# Reading an interface one mutation at a time: a helical minibinder on an MPN-family protein

The target is a Mov34/MPN/PAD-1 family protein from an unclassified Chloroflexota bacterium; the sequence may be one domain of it.

Target sequence: MVGPGPGPGQVPGPAPVVLPAALRDELVAWAHAGYPNEACGIVAGDRGGLDGGSALRFHALANAAASPYRYLIDPGEQLHVMLAIDDADEVVWGIFHSHVRSPAEPSPTDIGLAFYPDALYLICSLADMDAPDVRAWRIVGGEVAEVPLEIG

Starting binder, 76 residues: QEEEEEEVEEIKEEMEEFFERASERVGDRAFEYLIDLFRKVLRQVPFSAFEYRRMLRFIRKKFEKAAERARRRRRR

A model of the two together, with the target as the first chain:
């Protein structure tokens, strides 16, 4: 007879990820500046956002799709930013885009285009322009899990 | 000049050989997506030999990190 499985003990959930208030303000301002199109960019840190890293700076990027319902970062611009991050001895902490009318949740398109499964995905919703909502997500192999986000 | 063009082609060949070998050696999703990004860029934008060398150095560094992650997974 096999004994009982693991007890009903709590596996601690992921620690909340901290987004500095100044960086949140930059993300929101960039989302506003892109409106009525989605905005996007890359947040650099000392380690990845899912690896307990600290968010250090935001690299705003043009949305090459120029679209209110999807974003596209030009591959060359993306690579140049990633090289600049590496030159600073930093790494990609998170990847940012905004939603114009939908909630701060990954769309099926966002899930299919999540190139960096270890990256933290930050989404700012402007569905309420007076109350921008910034949430963080892990997207791996089509699986989506919200990451608790604290503004610090 | 012809010398830079030959150098660029040599580096591009080295990079593609690296992509093939590295992909076979690590099962790391982030690294594989990075290779895909490089291939897209290489189709779209001409770069100087200096820029290609910088890219090769960068991708080798990322391979080393991916290999470390793969070794840790094998231990447990």
């Amino acid at each position: 007879m096999v004994g009982p499985g693991p007890g009903p003990g709590q596996v601690p959930g992921p620690a909340p990820v901290v987004l500095p208030a100044a960086l949140r303000d930059e993300l929101v301002a960039w989302a506003h500046a892109g409106y009525p199109n989605e905005a996007c960019g890359i947040v650099a840190g000392d380690r990845g956002g899912l690896d307990g890293g600290s968010a250090l700076r935001f690299h705003a990027l043009a949305n090459a799709a120029a679209s209110p319902y999807r974003y596209l970062i030009d591959p060359g611009e993306q690579l140049h930013v990633m090289l600049a991050i590496d030159d600073a001895d930093e790494v990609v902490w998170g990847i940012f885009h905004s939603h114009v009318r939908s909630p701060a949740e990954p769309s099926p398109t966002d899930i299919g285009l999540a190139f960096y499964p270890d990256a933290l995905y930050l989404i700012c919703s402007l569905a309420d322009m007076d109350a921008p909502d910034v949430r963080a997500w892990r997207i791996v192999g089509g699986e989506v899990a919200e990451v608790p986000l604290e503004i610090g | 000049q012809e010398e830079e063009e030959e150098e660029v082609e040599e580096i591009k060949e080295e990079m593609e050989e690296f992509f093939e070998r590295a992909s076979e050696r690590v099962g790391d999703r982030a690294f594989e997506y990075l290779i895909d990004l490089f291939r897209k860029v290489l189709r779209q934008v001409p770069f100087s030999a200096f820029e290609y060398r910088r890219m090769l150095r960068f991708i080798r560094k990322k391979f080393e990190k991916a290999a470390e992650r793969a070794r840790r997974r094998r231990r447990r």

Everything below about poses, contacts and binding comes from a structural model; the effects are likely, but no experiment has verified them.

The site on the target combines a helical stretch with nearby loops. The helical part offers a greasy strip, P75, L79, M82 and L83, with the polar residues Q78 and H80 among them and two acids, D86 and D87, at the far end. The loops add F115, Y116, P117, D118 and G141.

The binder met this surface with its second and third helices. From helix 2, Y33 lay against F115 and Y116, L37 against P75 and Q78, F38 against L79, K40 against P75, and V41 against P75 and L79. From helix 3, M55 touched L79, F58 sat among M82, L83 and D86, and K61 formed a salt bridge with D86. R54 did two jobs, resting on L83 and pairing with D87.

Each variant below was built from the best design so far, and replaced it only if it was predicted to bind better. When you reach a heading, try guessing the result before reading on.

## Q44E

This mutation, near the end of the binder's helix 2, left predicted binding about the same, so the starting design stayed the best. Q44 had made only marginal contact with the target's D74 and P75, and E44 made no steady contact at all. A negative charge probably gains nothing beside the acidic D74, but little was at stake. Elsewhere the model gained contacts from A30 to F115 and from M55 to L83, plus a salt bridge between K65 and D118, without a clear overall benefit.

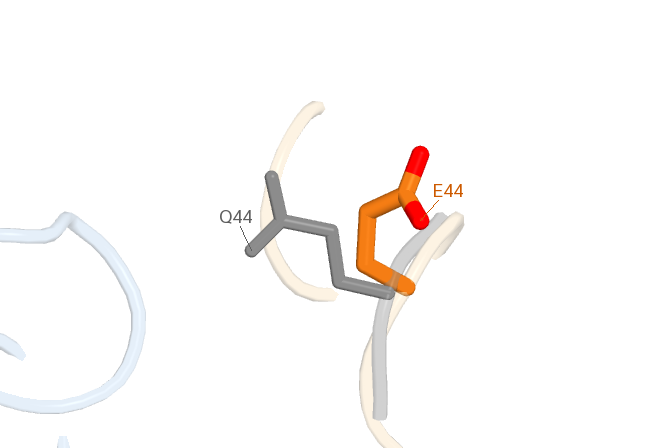
Q44E with the old binder laid onto the new pose, old side chain gray and new one orange; no target residue is close enough to be drawn. Dashes in these pictures mark polar contacts in a single prediction; a bond that most other predictions lack is treated as absent in the text.

## F58H

Swapping this helix 3 phenylalanine for histidine gave a far poorer predicted binder, and it was set aside. F58 had filled a spot among the target's M82, L83 and D86. With H58 the model could not settle on a trustworthy placement, so there are no new contacts to read. A likely reason is that histidine, though aromatic, is smaller and more polar than phenylalanine, and so less at home against M82 and L83.

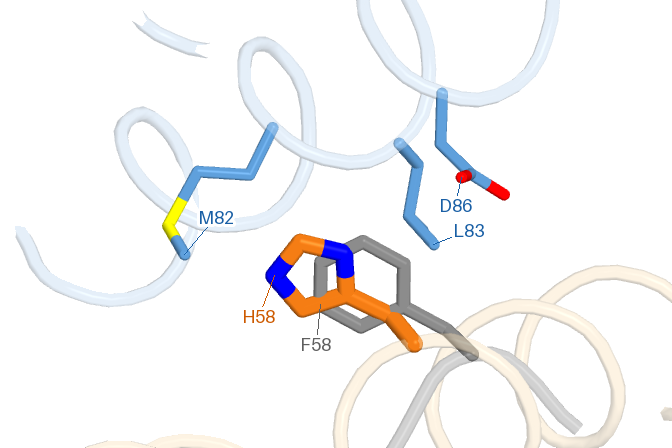
F58H beside the target's M82, L83 and D86.

## F58I

The same position was tried with a greasy but non-aromatic side chain, and the variant is expected to be a weaker binder than the best design so far, which was kept. Again the model gave no reliable pose to replace the old contacts with M82, L83 and D86. Isoleucine keeps the hydrophobic character but is smaller than phenylalanine, so it may cover less of this surface. Together, the two variants suggest that grease and an aromatic ring are each insufficient alone here.

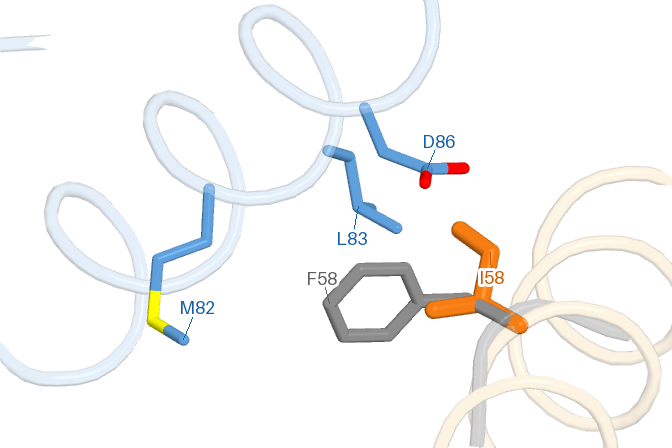
F58I, laid onto the earlier design's pose, with the target's M82, L83 and D86.

## R29H, Q44Y and R69A

This triple variant was a poorer predicted binder, and none of its mutations was carried forward. R29, early in helix 2, had no steady contact with the target; Q44 touched D74 and P75 only marginally; R69, late in helix 3, brushed D118. The new placement was too uncertain to interpret. Two of the mutations remove or weaken a positive charge, which might matter near an acid such as D118, but the old contacts were slight and the three effects cannot be separated.

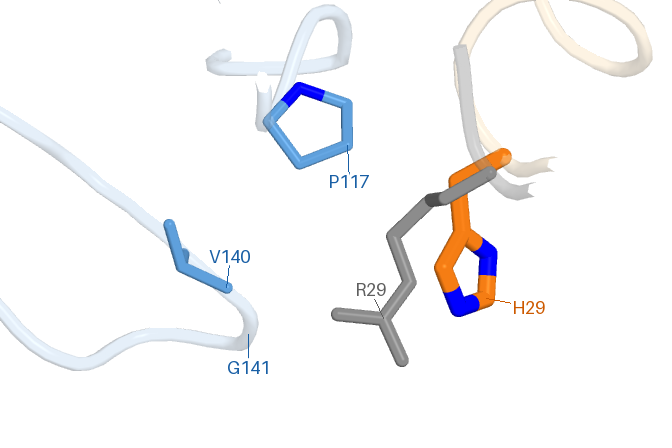
R29H near the target's P117, V140 and G141.

## K61N

Here a single helix 3 lysine became asparagine, and the result is expected to be a weaker binder; K61 was retained. K61 had held a salt bridge with the target's D86. Asparagine is polar but uncharged, so it cannot form that ionic pair, which probably accounts for the loss. The model offered no dependable pose for N61 to show what took its place.

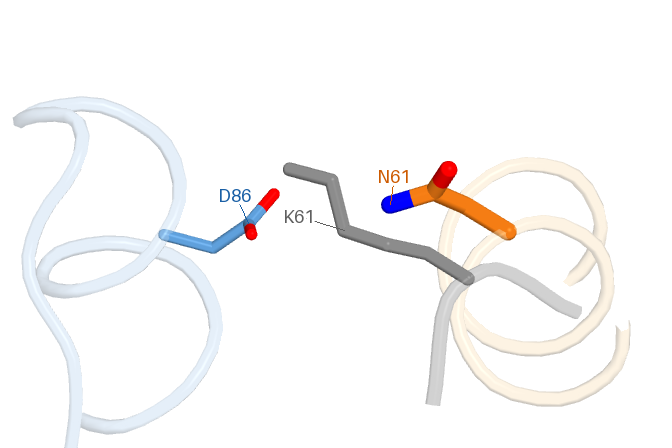
K61N facing the target's D86.

## L34H, F38V and K40I

Three helix 2 mutations together made almost no difference to predicted binding, and the best design so far did not change. H34 lay against Y116, where L34 had only grazed M82. V38 still rested on L79, and I40 still covered P75. Y33 also picked up a hydrogen bond to Q78. The preserved contacts at 38 and 40 may explain why the change was tolerated, although opposing effects among the three could also have cancelled.

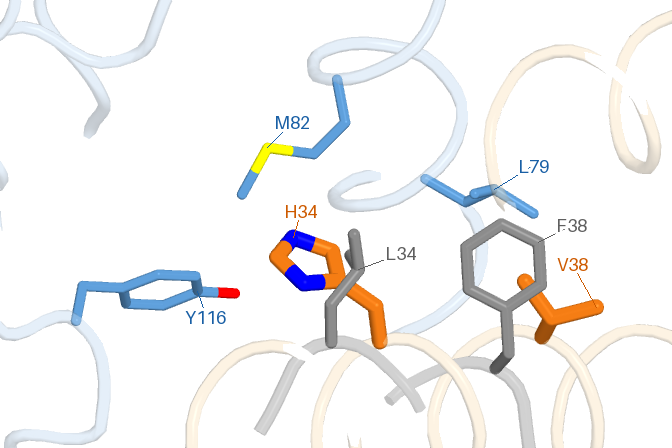
L34H and F38V with the target's L79, M82 and Y116.

## K40Q, F47H and F58M

This combination was predicted to bind less well than the best design so far, so it went no further. K40 had rested on P75, F47 in the loop between helices 2 and 3 had no steady contact in that pose, and F58 had covered M82, L83 and D86. No firm pose emerged for the variant. Methionine is hydrophobic but lacks an aromatic ring, so F58M may have contributed, in line with the two single changes at that position; the other two mutations cannot be cleared or blamed.

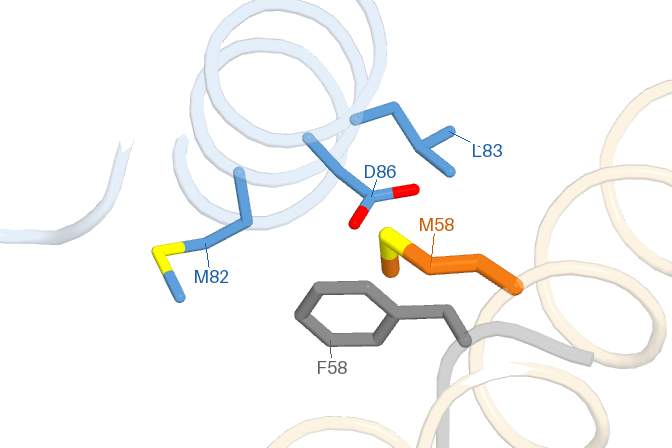
F58M with the target's M82, L83 and D86.

## K65S

Replacing this helix 3 lysine with serine produced a binder predicted to be on a par with the best design so far, which remained in place. Neither K65 nor S65 had a steady contact with the target, so losing the charge would be expected to cost little. The one gain was at a distance, where A30 came to rest against P117.

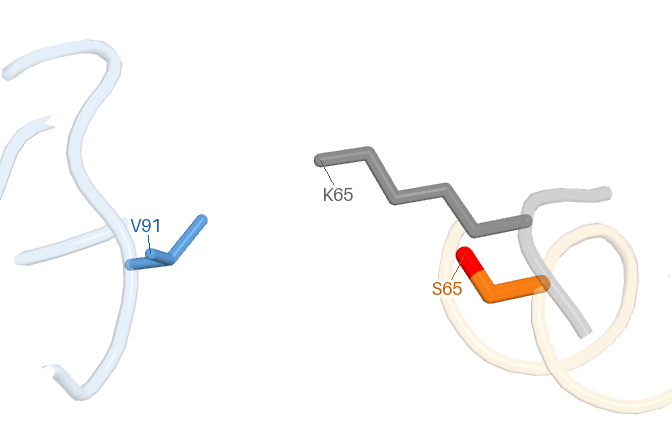
K65S, with V91 the only target residue drawn.

## L34F, Q44E and K61A

The variant carrying these three mutations is a poorer predicted binder, and the earlier residues were kept. L34 had grazed M82, Q44 had marginal contact with D74 and P75, and K61 had paired with D86. The new pose was not reliable enough to read. Alanine cannot replace the charge of K61, a plausible source of trouble given the K61N result, whereas Q44E alone had changed little. The effect of L34F remains unknown.

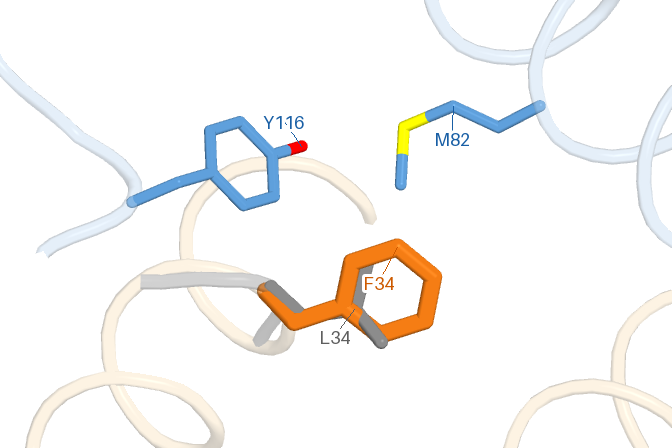
L34F, laid onto the earlier design's pose, with the target's M82 and Y116.

## R29Q, L34K and K65R

Made together, these mutations gave a variant expected to be a much weaker binder, and it was dropped. Before the change, only L34 touched the target, and then only lightly, at M82; R29 and K65 had no steady contacts. The model found no convincing pose afterwards. Placing a charged lysine near the greasy M82 is one possible problem, but no variant tested it alone, and such modest starting contacts do not explain so large a drop.

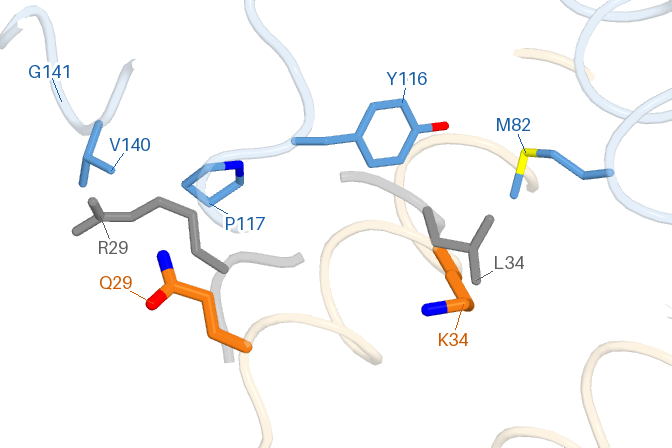
R29Q and L34K with the target's M82, Y116, P117, V140 and G141.

## V45S

This loop mutation, between helices 2 and 3, made a better predicted binder, and S45 was carried forward in the new best design. Neither V45 nor S45 had a steady contact with the target, so the contacts do not explain the gain. Serine is smaller and more polar than valine, which may suit the loop itself, but that is only a guess.

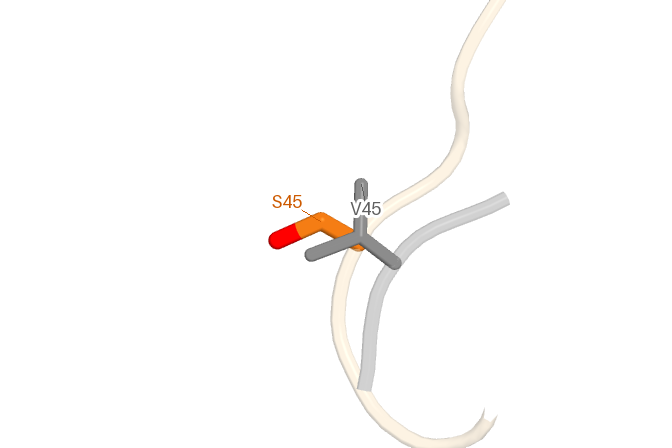
V45S in the binder's loop, with no target residue close enough to be drawn.

## F38L, R54N and F58I

Tested on the design carrying S45, this trio was a far poorer predicted binder, and S45 alone stayed as the accepted change. F38 had rested on L79; R54 had both covered L83 and paired with D87; F58 had sat among M82, L83 and D86. No trustworthy pose replaced these contacts. Asparagine has no charge to offer D87, and F58I had already looked unfavorable alone, so both are suspects. The shares of the three mutations cannot be divided.

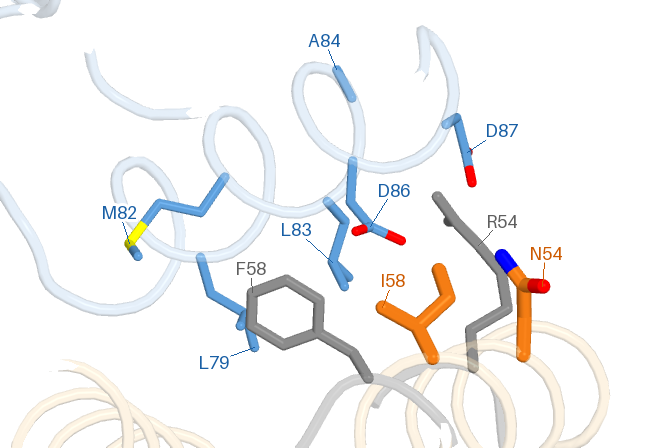
R54N and F58I with the target's L79, M82, L83, A84, D86 and D87.

## Y33S, F38V and M55A

This set is expected to be a stronger binder than the S45 design, and all three mutations were carried forward. S33 kept contact with F115 and Y116, and its side chain gained a hydrogen bond to the backbone of F115. V38 still lay against L79. A55, in helix 3, kept only slight contact with L79 and L83, and L34 lost its contact with M82. The new hydrogen bond may outweigh what the smaller side chains gave up, but the gain belongs to the set, not to any one member.

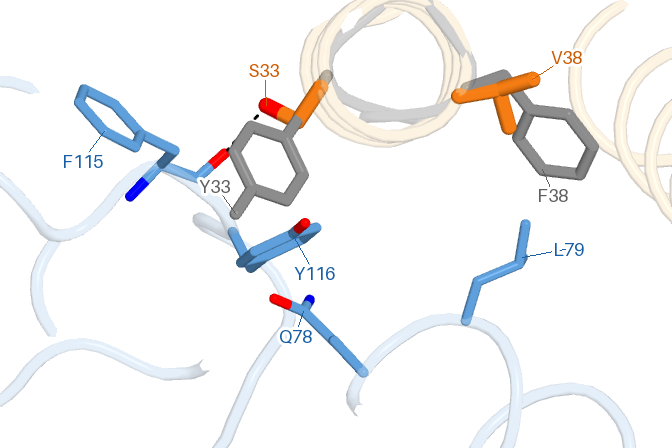
Y33S and F38V with the target's Q78, L79, F115 and Y116.

## E51D

Shortening this helix 3 acid by one carbon gave a much weaker predicted binder, so E51 was restored. E51 had made a hydrogen bond to the target's H80; D51 had no steady contact. Since both residues carry a negative charge, the likely difference is reach: aspartate appears too short to keep the bond.

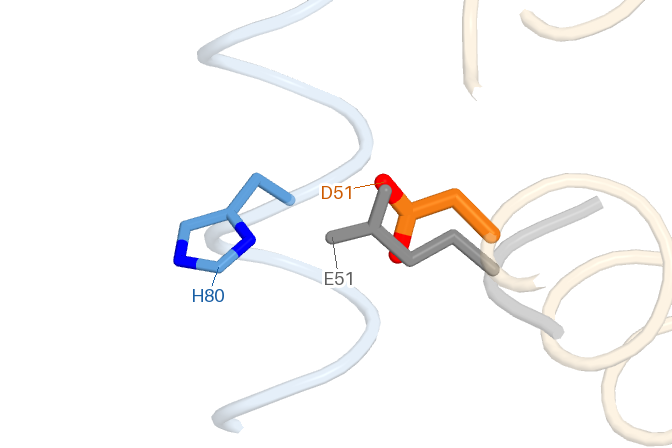
E51D beside the target's H80.

## V41L

One extra carbon in the middle of helix 2 led to a poorer predicted binder, and V41 was kept. L41 touched P75, Q78 and L79, one residue more than V41 had. The whole pose shifted, however. L37 exchanged P75 and Q78 for M82 and Y116, K40 gained F115, and V38 lost L79. The larger side chain may have forced this rearrangement, a reminder that more contact at one position need not mean a better fit overall.

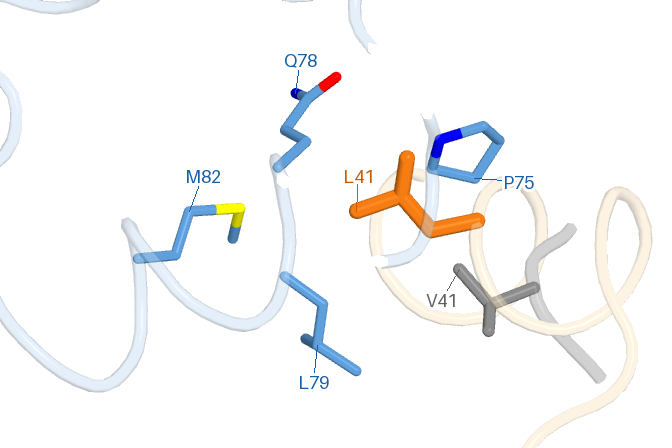
V41L, with the old binder laid onto the new pose, and the target's P75, Q78, L79 and M82.

## F47W

Exchanging one aromatic for a larger one in the loop gave a better predicted binder, and W47 joined the best design so far. In this design F47 already lay against G76, L79 and H80. W47 kept all three and added L83. Tryptophan's greater size probably lets it cover more of the greasy surface, and here the neighboring contacts were not reported to suffer.

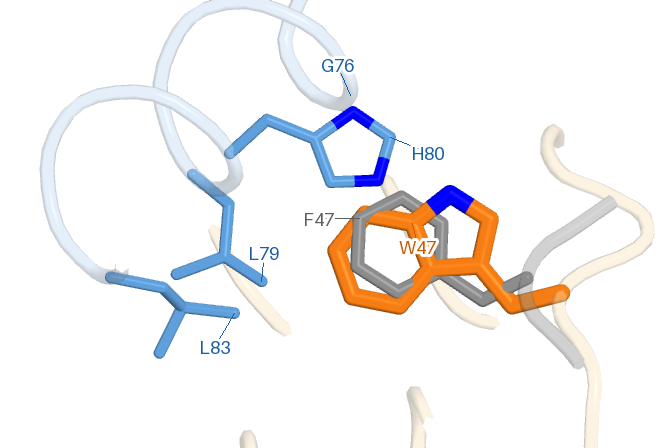
F47W over the target's G76, L79, H80 and L83.

## E51L

Position 51 was tested again, now with a hydrophobic side chain, and the variant is predicted to bind far less well; E51 stayed. L51 made only slight contact with H80, in place of the earlier hydrogen bond. R54 gained a salt bridge with D86, but that did not rescue the prediction. Leucine is similar in size to glutamate but cannot form the hydrogen bond, which suggests that the polar group matters as well as the length.

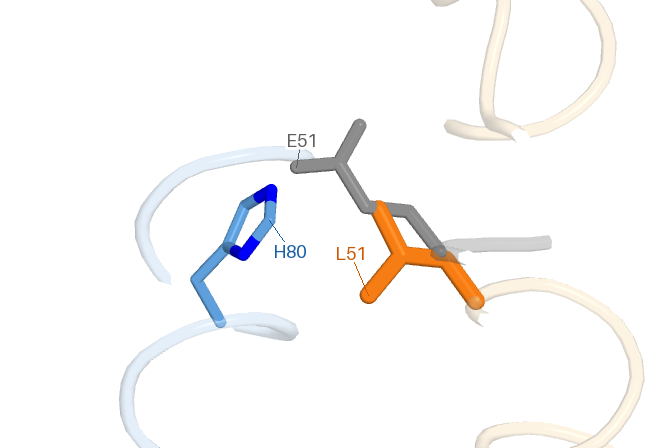
E51L beside the target's H80.

## R29S, L37T and F58A

Cutting back three side chains at once gave a far poorer predicted binder, and none of the mutations was kept. R29 had only grazed F115 and G141, but L37 had lain against P75, Q78 and L79, and F58 against L79, M82, L83 and D86. The model could not place the variant with confidence. Threonine is more polar than leucine and alanine is much smaller than phenylalanine, so lost greasy contact is a reasonable explanation, though the set does not say which loss mattered most.

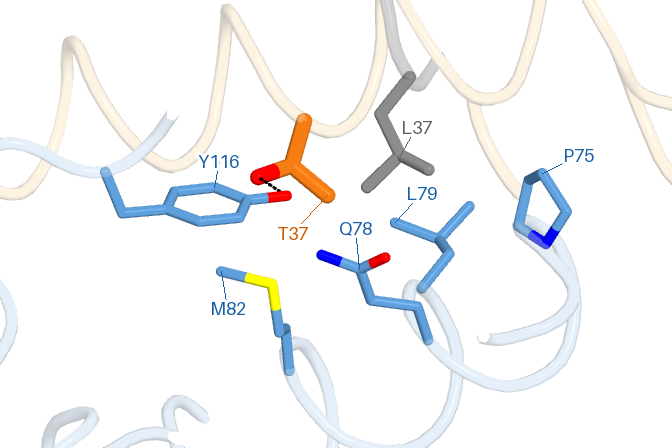
L37T with the target's P75, Q78, L79, M82 and Y116.

## The final design

The best design overall was the F47W variant, which carries Y33S, F38V, V45S, F47W and M55A relative to the start. It is a far better predicted binder than the starting design, and its modelled interface is confident.

Final binder: QEEEEEEVEEIKEEMEEFFERASERVGDRAFESLIDLVRKVLRQSPWSAFEYRRALRFIRKKFEKAAERARRRRRR

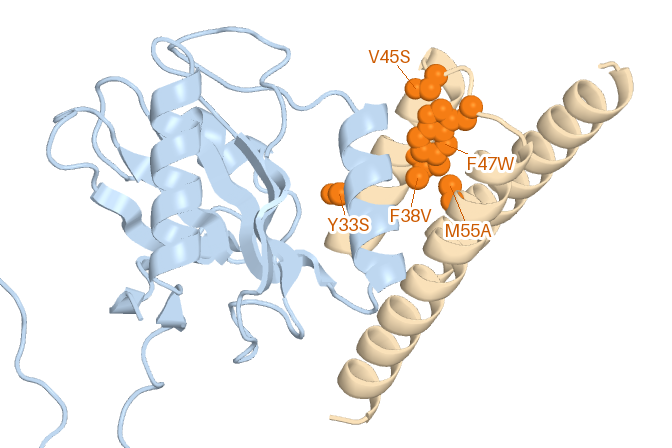
The whole final complex, target pale blue and binder pale orange, with the side chains that differ from the start shown as orange spheres.

## What this target wants from a binder

The predictions favor a greasy center with well-placed polar contacts around it. At position 58, they favor phenylalanine against L79, M82, L83 and D86: histidine and isoleucine were each worse alone, and methionine and alanine appeared only in poorer combinations. In the loop, a large aromatic at 47 is favored, with tryptophan ahead of phenylalanine. L37 also seems worth keeping hydrophobic, though its one replacement was tested alongside others.

Size needs care on helix 2. Valine at 41 is favored over leucine, whose extra bulk came with a shifted pose. Valine at 38 kept its contact with L79 in both sets that included it, one neutral and one better. Serine at 33, with its hydrogen bond to the backbone of F115, and alanine at 55 arrived in that better set, so their separate value is unproven.

The polar positions look exacting. Glutamate at 51 is favored opposite H80, because both a shorter acid and a greasy residue were far worse. A positive charge at 61 is favored opposite D86, and R54 plausibly does similar work at D87, although its replacement was never isolated.

Other positions seem more forgiving. Q44E and K65S changed little alone, and serine at 45 helped for reasons the contacts do not show. At 29, 34, 40 and 69, mutations were tried only in combination, so firm rules there would go beyond the evidence. Above all, the predictions advise against trimming F58, removing the charge at K61, or altering E51.